# Side-chain replacements in a minibinder for 4a-hydroxytetrahydrobiopterin dehydratase

The starting design is a 90-residue minibinder that lays one strand and one helix against 4a-hydroxytetrahydrobiopterin dehydratase from Chromatiaceae. All structures and binding changes described here are computed predictions, not measurements.

Target sequence: MNQGWNERQRPVRLERRLEFAEYEATRDFLDRAASLSERLAIYPDMSFGRTYVNITLHAEDDATEVGEALRQFAREIDALLKTEKTLDE

Starting design: SMSRAETNARILRRLVRELGLSAIEVEQEGDVVELSYRGEVMRARLSEESAELAFPNAGDGPKISVERDPDPEAQADMLLTLFLLHLRSQ

Backbone model:
């Protein structure tokens, strides 16, 4: 699901902001997101600070909408958060 | 007073020593801090708002930046984290 993702125009893209309780959680997320990027060969634009990450998934220049590959990547990013929470309990 | 790049470079050199990562080299010139290890390179150009990252050996790629953190320790650790992630992906 693309919950928390914003679909934008000019250019066509998905954006998300993730916030973390502490610095170590941000680092852990970045590590897992990097592994996901390598696995799916999708490399988002990112900006981040100590407790947050802003992610941008750009569609191709001539696209009029976000494609399924980017939507799948967005879903897998969200799943990273849920999987780790379950295991730590 | 030292620039942000000089401050980050000094902290990065300390961090790599403390973490047993002393094979990572840290260079600084002007507003740029560069980390390297066995031919892999990350350059961070620090501005008032962020550090913009480039990976010269990877060619054109995504835009990655670290937003400014008023705590230079946190800023430096984020740069090191990004470099380590880049190394693991190579």
């Amino acid at each position: 699901m693309n919950q928390g993702w914003n679909e934008r125009q000019r250019p066509v893209r998905l954006e998300r902001r993730l916030e973390f309780a502490e610095y170590e959680a941000t680092r852990d997320f970045l590590d897992r997101a990097a592994s996901l990027s390598e696995r799916l060969a999708i490399y988002p634009d990112m900006s981040f600070g100590r407790t947050y990450v802003n992610i941008t998934l750009h569609a191709e220049d001539d696209a009029t909408e976000v494609g399924e590959a980017l939507r799948q990547f967005a879903r897998e990013i969200d799943a990273l958060l849920k999987t780790e929470k379950t295991l730590d309990e | 007073s030292m620039s942000r790049a000089e401050t980050n470079a000094r902290i990065l050199r300390r961090l790599v020593r403390e973490l047993g990562l002393s094979a990572i080299e840290v260079e600084q010139e002007g507003d740029v801090v560069e980390l390297s290890y066995r031919g892999e390179v990350m350059r961070a150009r620090l501005s008032e708002e962020s550090a913009e990252l480039a990976f010269p050996n990877a060619g054109d790629g995504p835009k990655i930046s670290v937003e400014r953190d008023p705590d230079p320790e946190a800023q430096a650790d984020m740069l090191l984290t990004l470099f380590l992630l880049h190394l693991r992906s190579q």

The binder's fifth strand pairs with a target strand, with Lys63, Ser65 and the adjoining Glu67 making backbone hydrogen bonds along target Met46 and Phe48. The loop that follows passes target Arg50. The binder's second helix then covers target Phe48 and a helical surface running from Tyr23 to Glu38.

Each trial makes one replacement in the parent sequence, meaning the best binder design so far.

Trial 1. Asp77Leu changes a helix residue that hydrogen-bonds to target Tyr23, rests against it and forms a salt bridge with target Arg27. After this replacement, the binder is predicted to bind more loosely. No reliable bound arrangement emerges, perhaps because leucine offers no polar group to Tyr23.

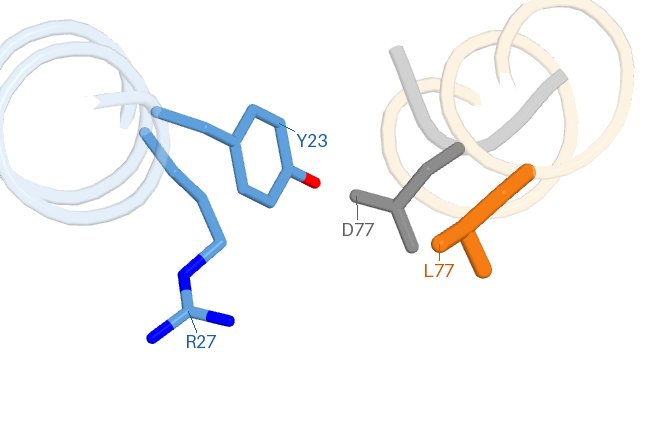
Asp77Leu beside target Tyr23 and Arg27, with the old side chain gray, the new one orange and target residues blue. Only one of the repeated predictions is pictured each time, with dashes for its possible hydrogen bonds; only those that persist from model to model count as bonds in the text.

Trial 2. Arg88Pro, near the end of the same helix, replaces the salt-bridge partner of target Asp31. Predicted binding comes out about equal to that of the parent sequence, which is kept. Proline finds no lasting contact, binder Asp71 loses its bridge to target Arg50, and binder Asp77 stops packing against target Tyr23. These contacts seem to add little in this version of the design.

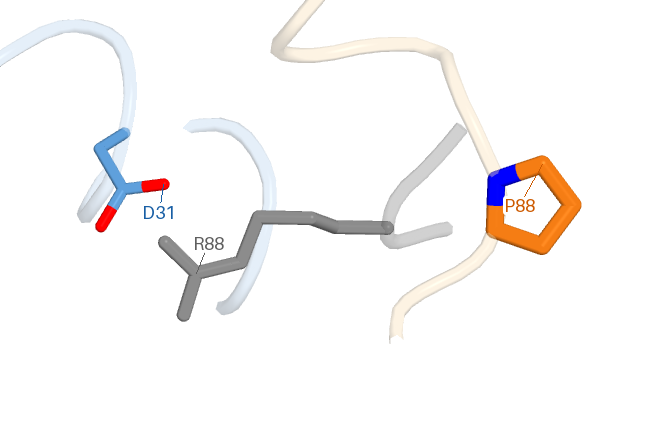
Arg88Pro with target Asp31.

Trial 3. Ile64Glu alters a strand residue that only grazes target Pro44, Met46 and Phe48. Think of it as a downgrade to predicted binding. The binder's placement becomes uncertain, plausibly because a charged group is costly to bury in this nonpolar patch.

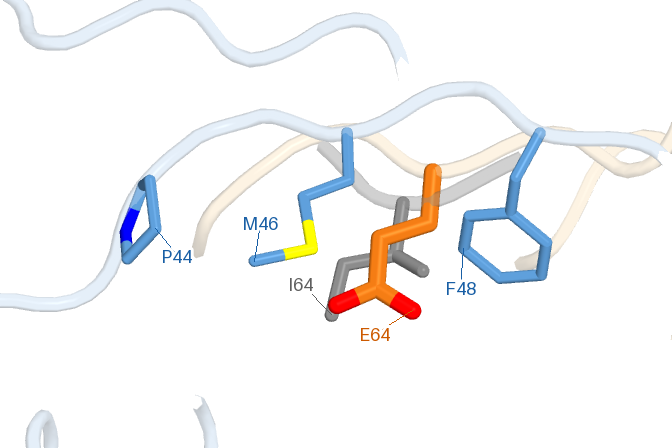
Ile64Glu with target Pro44, Met46 and Phe48.

Trial 4. Asp69Glu lengthens a loop side chain that lies against target Arg50. Computationally, this variant binds less favorably than the parent sequence. There is no dependable complex to inspect, but since the charge is unchanged, the loop may prefer aspartate's shorter reach.

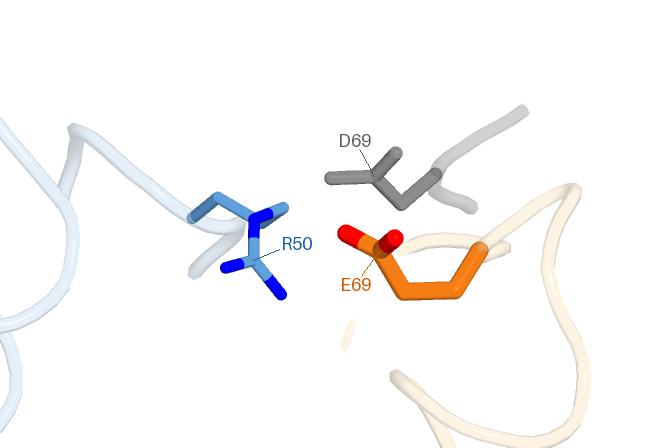
Asp69Glu beside target Arg50.

Trial 5. Ser65Gly removes the side chain from a strand residue whose backbone pairs with target Met46 and Phe48. The predicted effect on binding is unfavorable, and the binder has no well-defined position. Glycine can make the same backbone bonds, so its flexibility may be unsettling the strand.

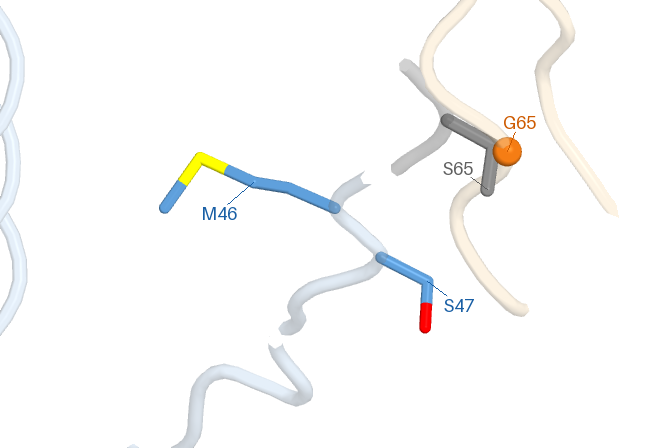
Ser65Gly laid onto the parent's pose, with target Met46 and Ser47.

Trial 6. Met78Val changes a helix residue that nestles against target Tyr23 and Phe48 and has a backbone hydrogen bond to that tyrosine. With valine in place, modelled binding is weaker than for the parent sequence. The new contacts are uncertain, but short, branched valine probably lacks methionine's reach and suits a helix less well.

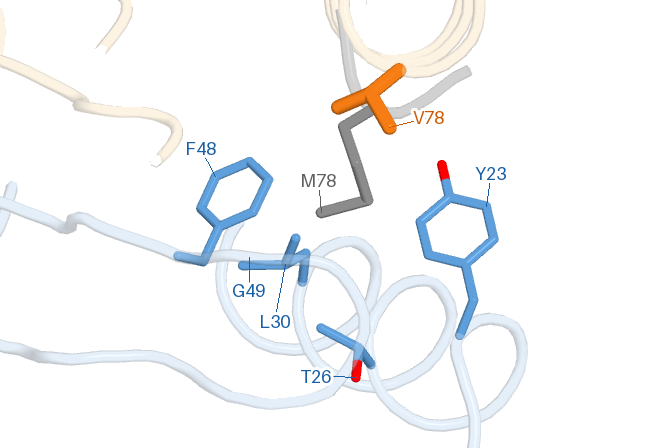
Met78Val among target Tyr23, Thr26, Leu30, Phe48 and Gly49.

Trial 7. Asp77Arg reverses the charge of the helix residue that bonds to target Tyr23 and Arg27. After this replacement, the binder is expected to hold more loosely, and it cannot be placed reliably. Arginine may repel Arg27 and be too long to keep the Tyr23 hydrogen bond.

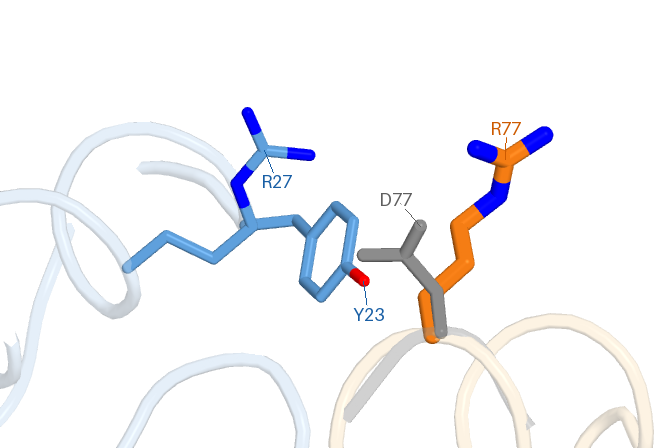
Asp77Arg laid onto the parent's pose, with target Tyr23 and Arg27.

Trial 8. Lys63Trp changes a strand residue that leans on target Asp45 and makes backbone hydrogen bonds with it and with target Met46. Predicted binding comes out weaker than for the parent sequence. No clear docking results, possibly because the bulky ring crowds the paired strands.

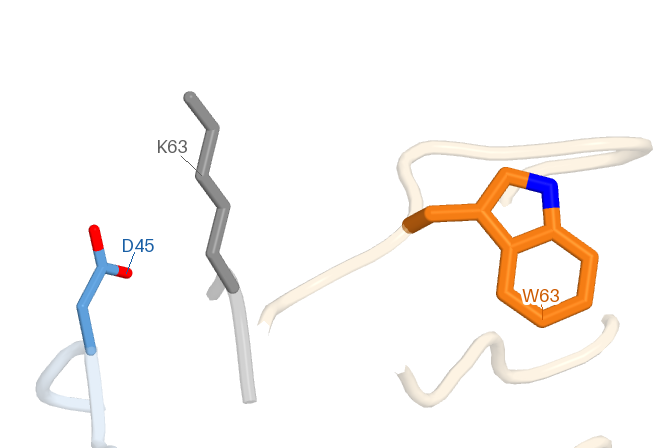
Lys63Trp laid onto the parent's pose, with target Asp45.

Trial 9. Asp71Trp replaces a loop residue that forms a salt bridge with target Arg50. This counts as a downgrade to predicted binding, with no trustworthy bound structure. The same bridge vanishes harmlessly in trial 2, so tryptophan's bulk or a change in loop shape is the likelier cause.

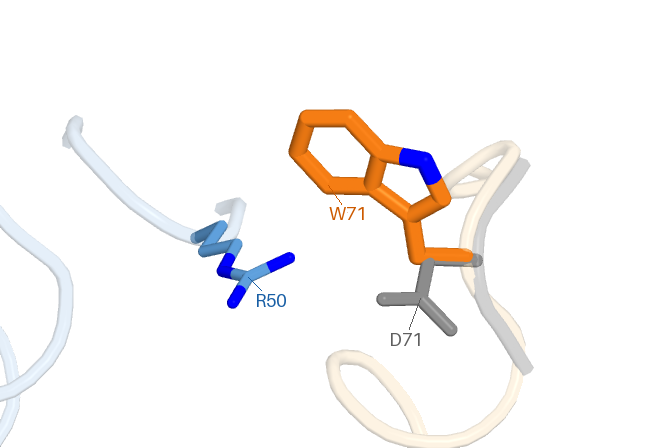
Asp71Trp laid onto the parent's pose, with target Arg50.

Trial 10. Ile64Tyr puts an aromatic ring where isoleucine brushes target Pro44, Met46 and Phe48. Computationally, this variant binds far more favorably and becomes the parent sequence. Tyrosine settles against Met46, probably filling space that isoleucine leaves open. Elsewhere, binder Thr81 gains a hydrogen bond to target Tyr23, and binder Glu67 and Arg88 meet target Gly49 and Ala34, respectively. Binder Asp71 and Ala74 let go of target Arg50, and binder Leu85 leaves Ala34, suggesting that the whole interface shifts.

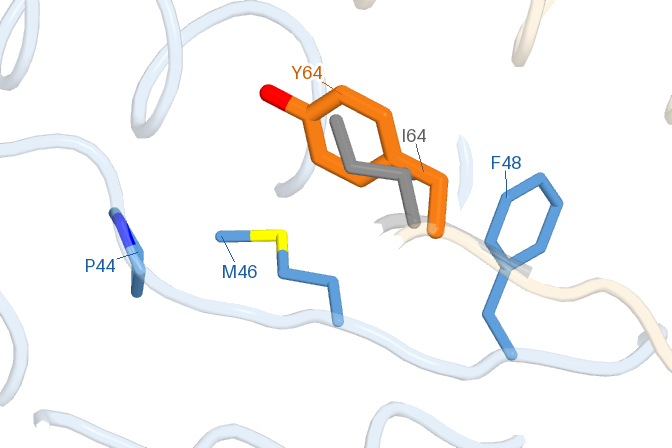
Ile64Tyr with target Pro44, Met46 and Phe48.

Trial 11. Lys63Thr shortens the strand residue that lies against target Asp45 and pairs with target Met46. The predicted effect is favorable, and threonine joins Tyr64 in the parent sequence. The contacts stay the same and do not explain the gain, though threonine's preference for strands may help.

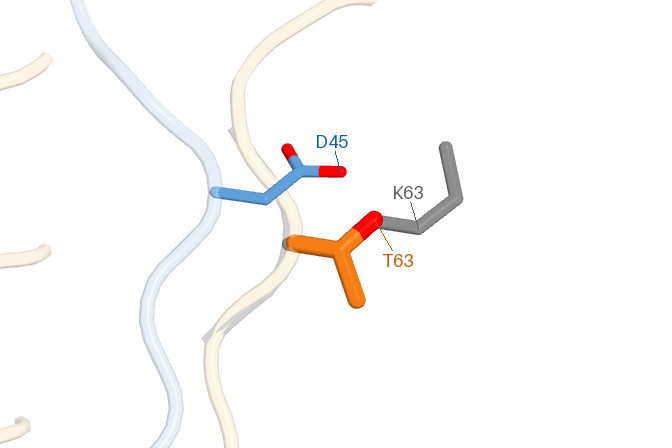
Lys63Thr beside target Asp45.

Trial 12. Tyr64Trp enlarges the ring resting on target Met46. With tryptophan in place, predicted binding is far weaker than for the parent sequence. The new ring touches target Met46 and Phe48 and hydrogen-bonds to the backbone of target Pro44. However, binder Val66 and Met78 lose Phe48, and binder Glu67 loses target Gly49. Tryptophan seems to make room for itself at its neighbors' expense.

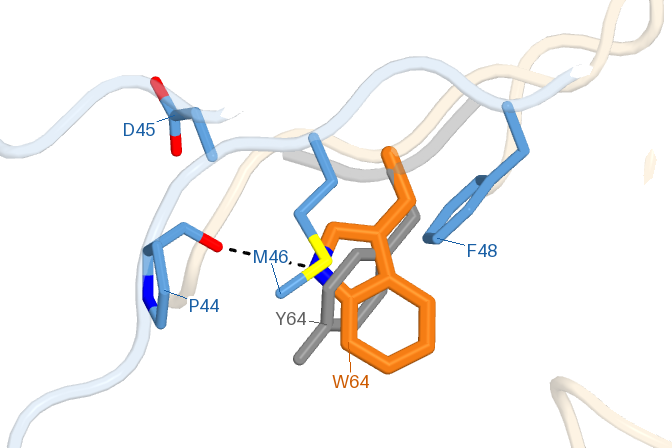
Tyr64Trp among target Pro44, Asp45, Met46 and Phe48.

Trial 13. Leu82Ala trims a helix side chain that sits against target Phe48. After this replacement, the binder is predicted to bind tighter, and alanine is carried forward. It still touches Phe48, while binder Ser65 gains a hydrogen bond to target Ser47 and binder Asp77 packs against target Arg27. The smaller residue may let the helix seat better, although binder Thr63 and Leu85 lose their respective packing with target Asp45 and Leu30.

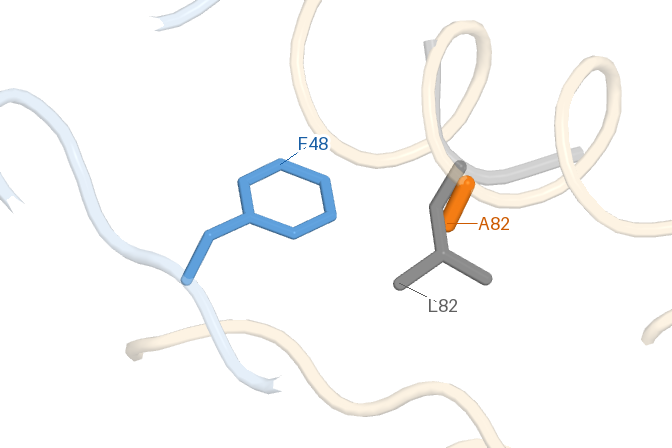
Leu82Ala beside target Phe48.

Trial 14. Arg88Tyr replaces an arginine that by now forms salt bridges with target Asp31 and Glu38, hydrogen-bonds to target Ser35 and lies along target Ala34 and Glu38. Predicted binding comes out weaker than for the parent sequence. Tyrosine only skims target Ala34, Glu38 and Tyr43, and binder Met78 loses its backbone bond to target Tyr23. A neutral ring probably cannot stand in for arginine between two acidic residues.

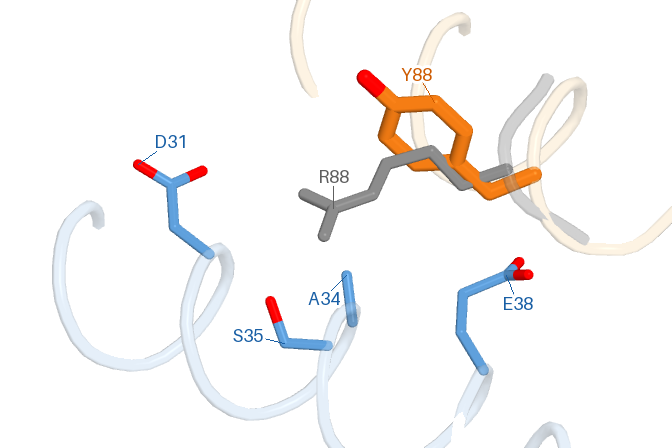
Arg88Tyr with target Asp31, Ala34, Ser35 and Glu38.

Trial 15. Asp77Ser removes the charge from the helix residue that hydrogen-bonds to target Tyr23, bridges to target Arg27 and packs against both. Think of it as neutral for predicted binding, so the parent sequence keeps aspartate. Serine retains the Tyr23 contacts and gives up Arg27. Taken with the leucine and arginine trials on the starting design, this suggests that a small partner for Tyr23 matters more than the salt bridge.

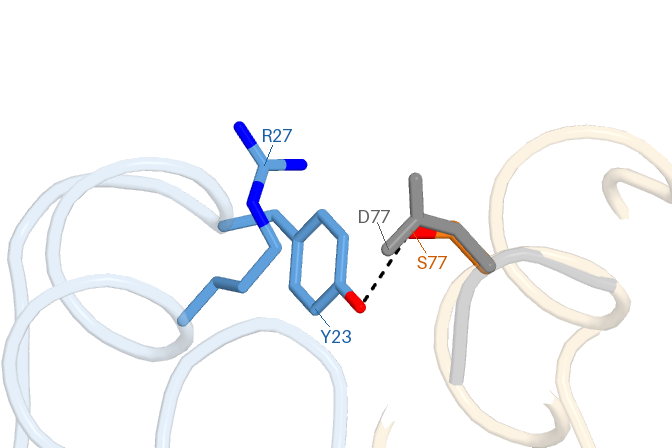
Asp77Ser beside target Tyr23 and Arg27.

Trial 16. Gly61Lys adds a long, positive side chain to a loop position in faint contact with target Asp45. Computationally, this variant binds far less favorably than the parent sequence. Lysine finds no stable partner. Binder Asp77 and Arg88 lose packing with target Arg27 and Glu38, respectively, while binder Leu85 regains target Leu30. These shifts hardly explain so large a drop, and the loop may need a backbone shape that glycine adopts more easily.

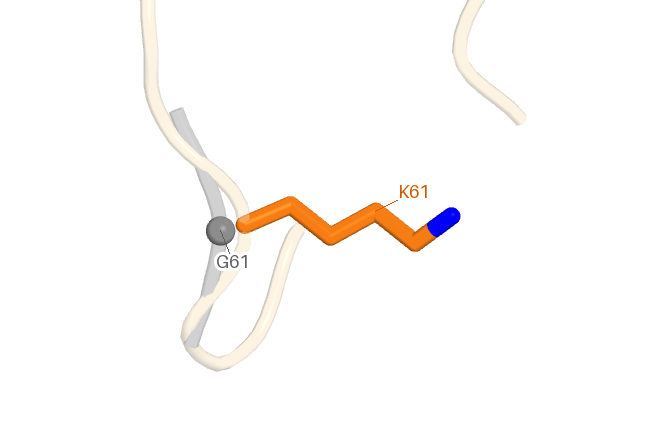
Gly61Lys, with no target residue close enough to draw.

Trial 17. Ser65Phe changes the strand residue that pairs with target Met46 and Phe48 and now also hydrogen-bonds to target Ser47. The predicted effect on binding is unfavorable. Backbone pairing survives, but the ring merely rests on Ser47. With glycine also faring poorly, this position seems to prefer a small polar side chain.

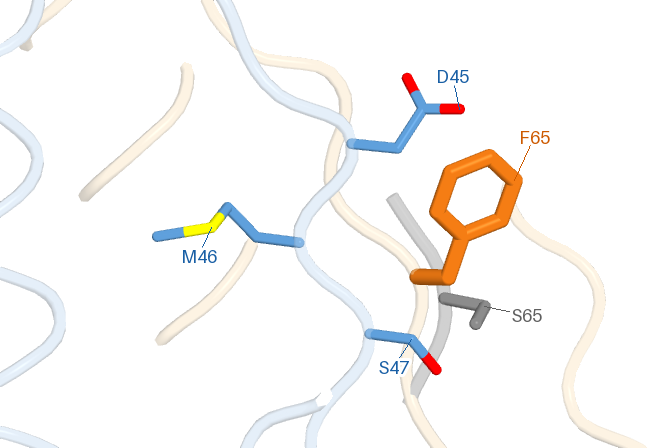
Ser65Phe with target Asp45, Met46 and Ser47.

Trial 18. Arg88Glu reverses the charge of the residue bridging target Asp31 and Glu38. With glutamate in place, modelled binding is weaker than for the parent sequence. Its negative charge sits close to Asp31 and probably repels it. Binder Asp77 also loses a hydrogen bond to target Tyr23, and contacts rearrange around target Tyr43 and Pro44.

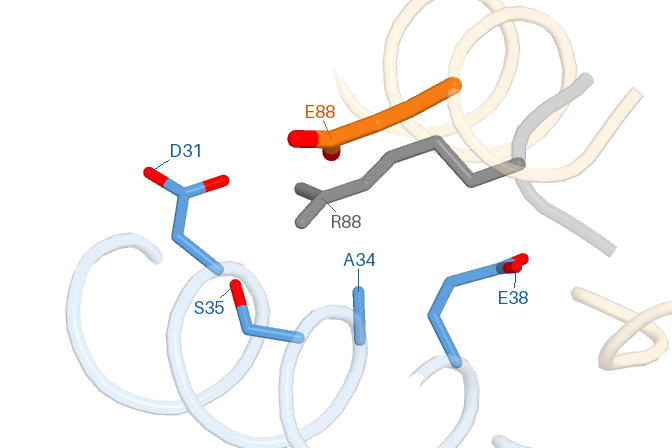
Arg88Glu with target Asp31, Ala34, Ser35 and Glu38.

The best design overall comes from trial 13 and carries Lys63Thr, Ile64Tyr and Leu82Ala. Its interface is modelled with confidence, and its predicted binding is far better than that of the starting design.

Final design: SMSRAETNARILRRLVRELGLSAIEVEQEGDVVELSYRGEVMRARLSEESAELAFPNAGDGPTYSVERDPDPEAQADMLLTAFLLHLRSQ

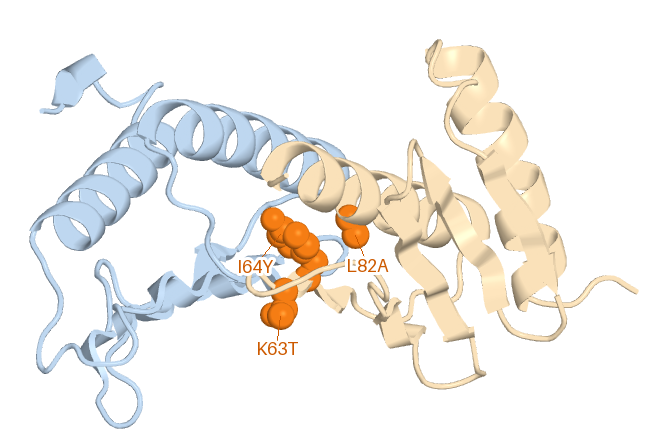
The final complex, with the target pale blue, the binder pale orange and side chains that differ from the start as orange spheres.

Against this target, the predictions favor a binder strand paired along target Met46 to Phe48. That strand does best with threonine at 63, tyrosine at 64 to cover target Met46, and serine at 65 to bond with target Ser47. Binder Val66, Met78, Thr81 and Ala82 surround target Phe48, with a long, flexible side chain preferred at 78 and a small one at 82. On the target's helical surface, the predictions favor a small hydrogen-bonding residue at binder position 77 for Tyr23 and, in the improved design, arginine at 88 between Asp31 and Glu38.

On the binder's strand, the predictions argue against tryptophan at 63 or 64, glutamate at 64, and glycine or phenylalanine at 65. On its helix, they disfavor leucine or arginine at 77, valine at 78, and tyrosine or glutamate at 88. In its loops, they favor keeping Gly61, Asp69 and Asp71, even where those residues make little direct contact with the target.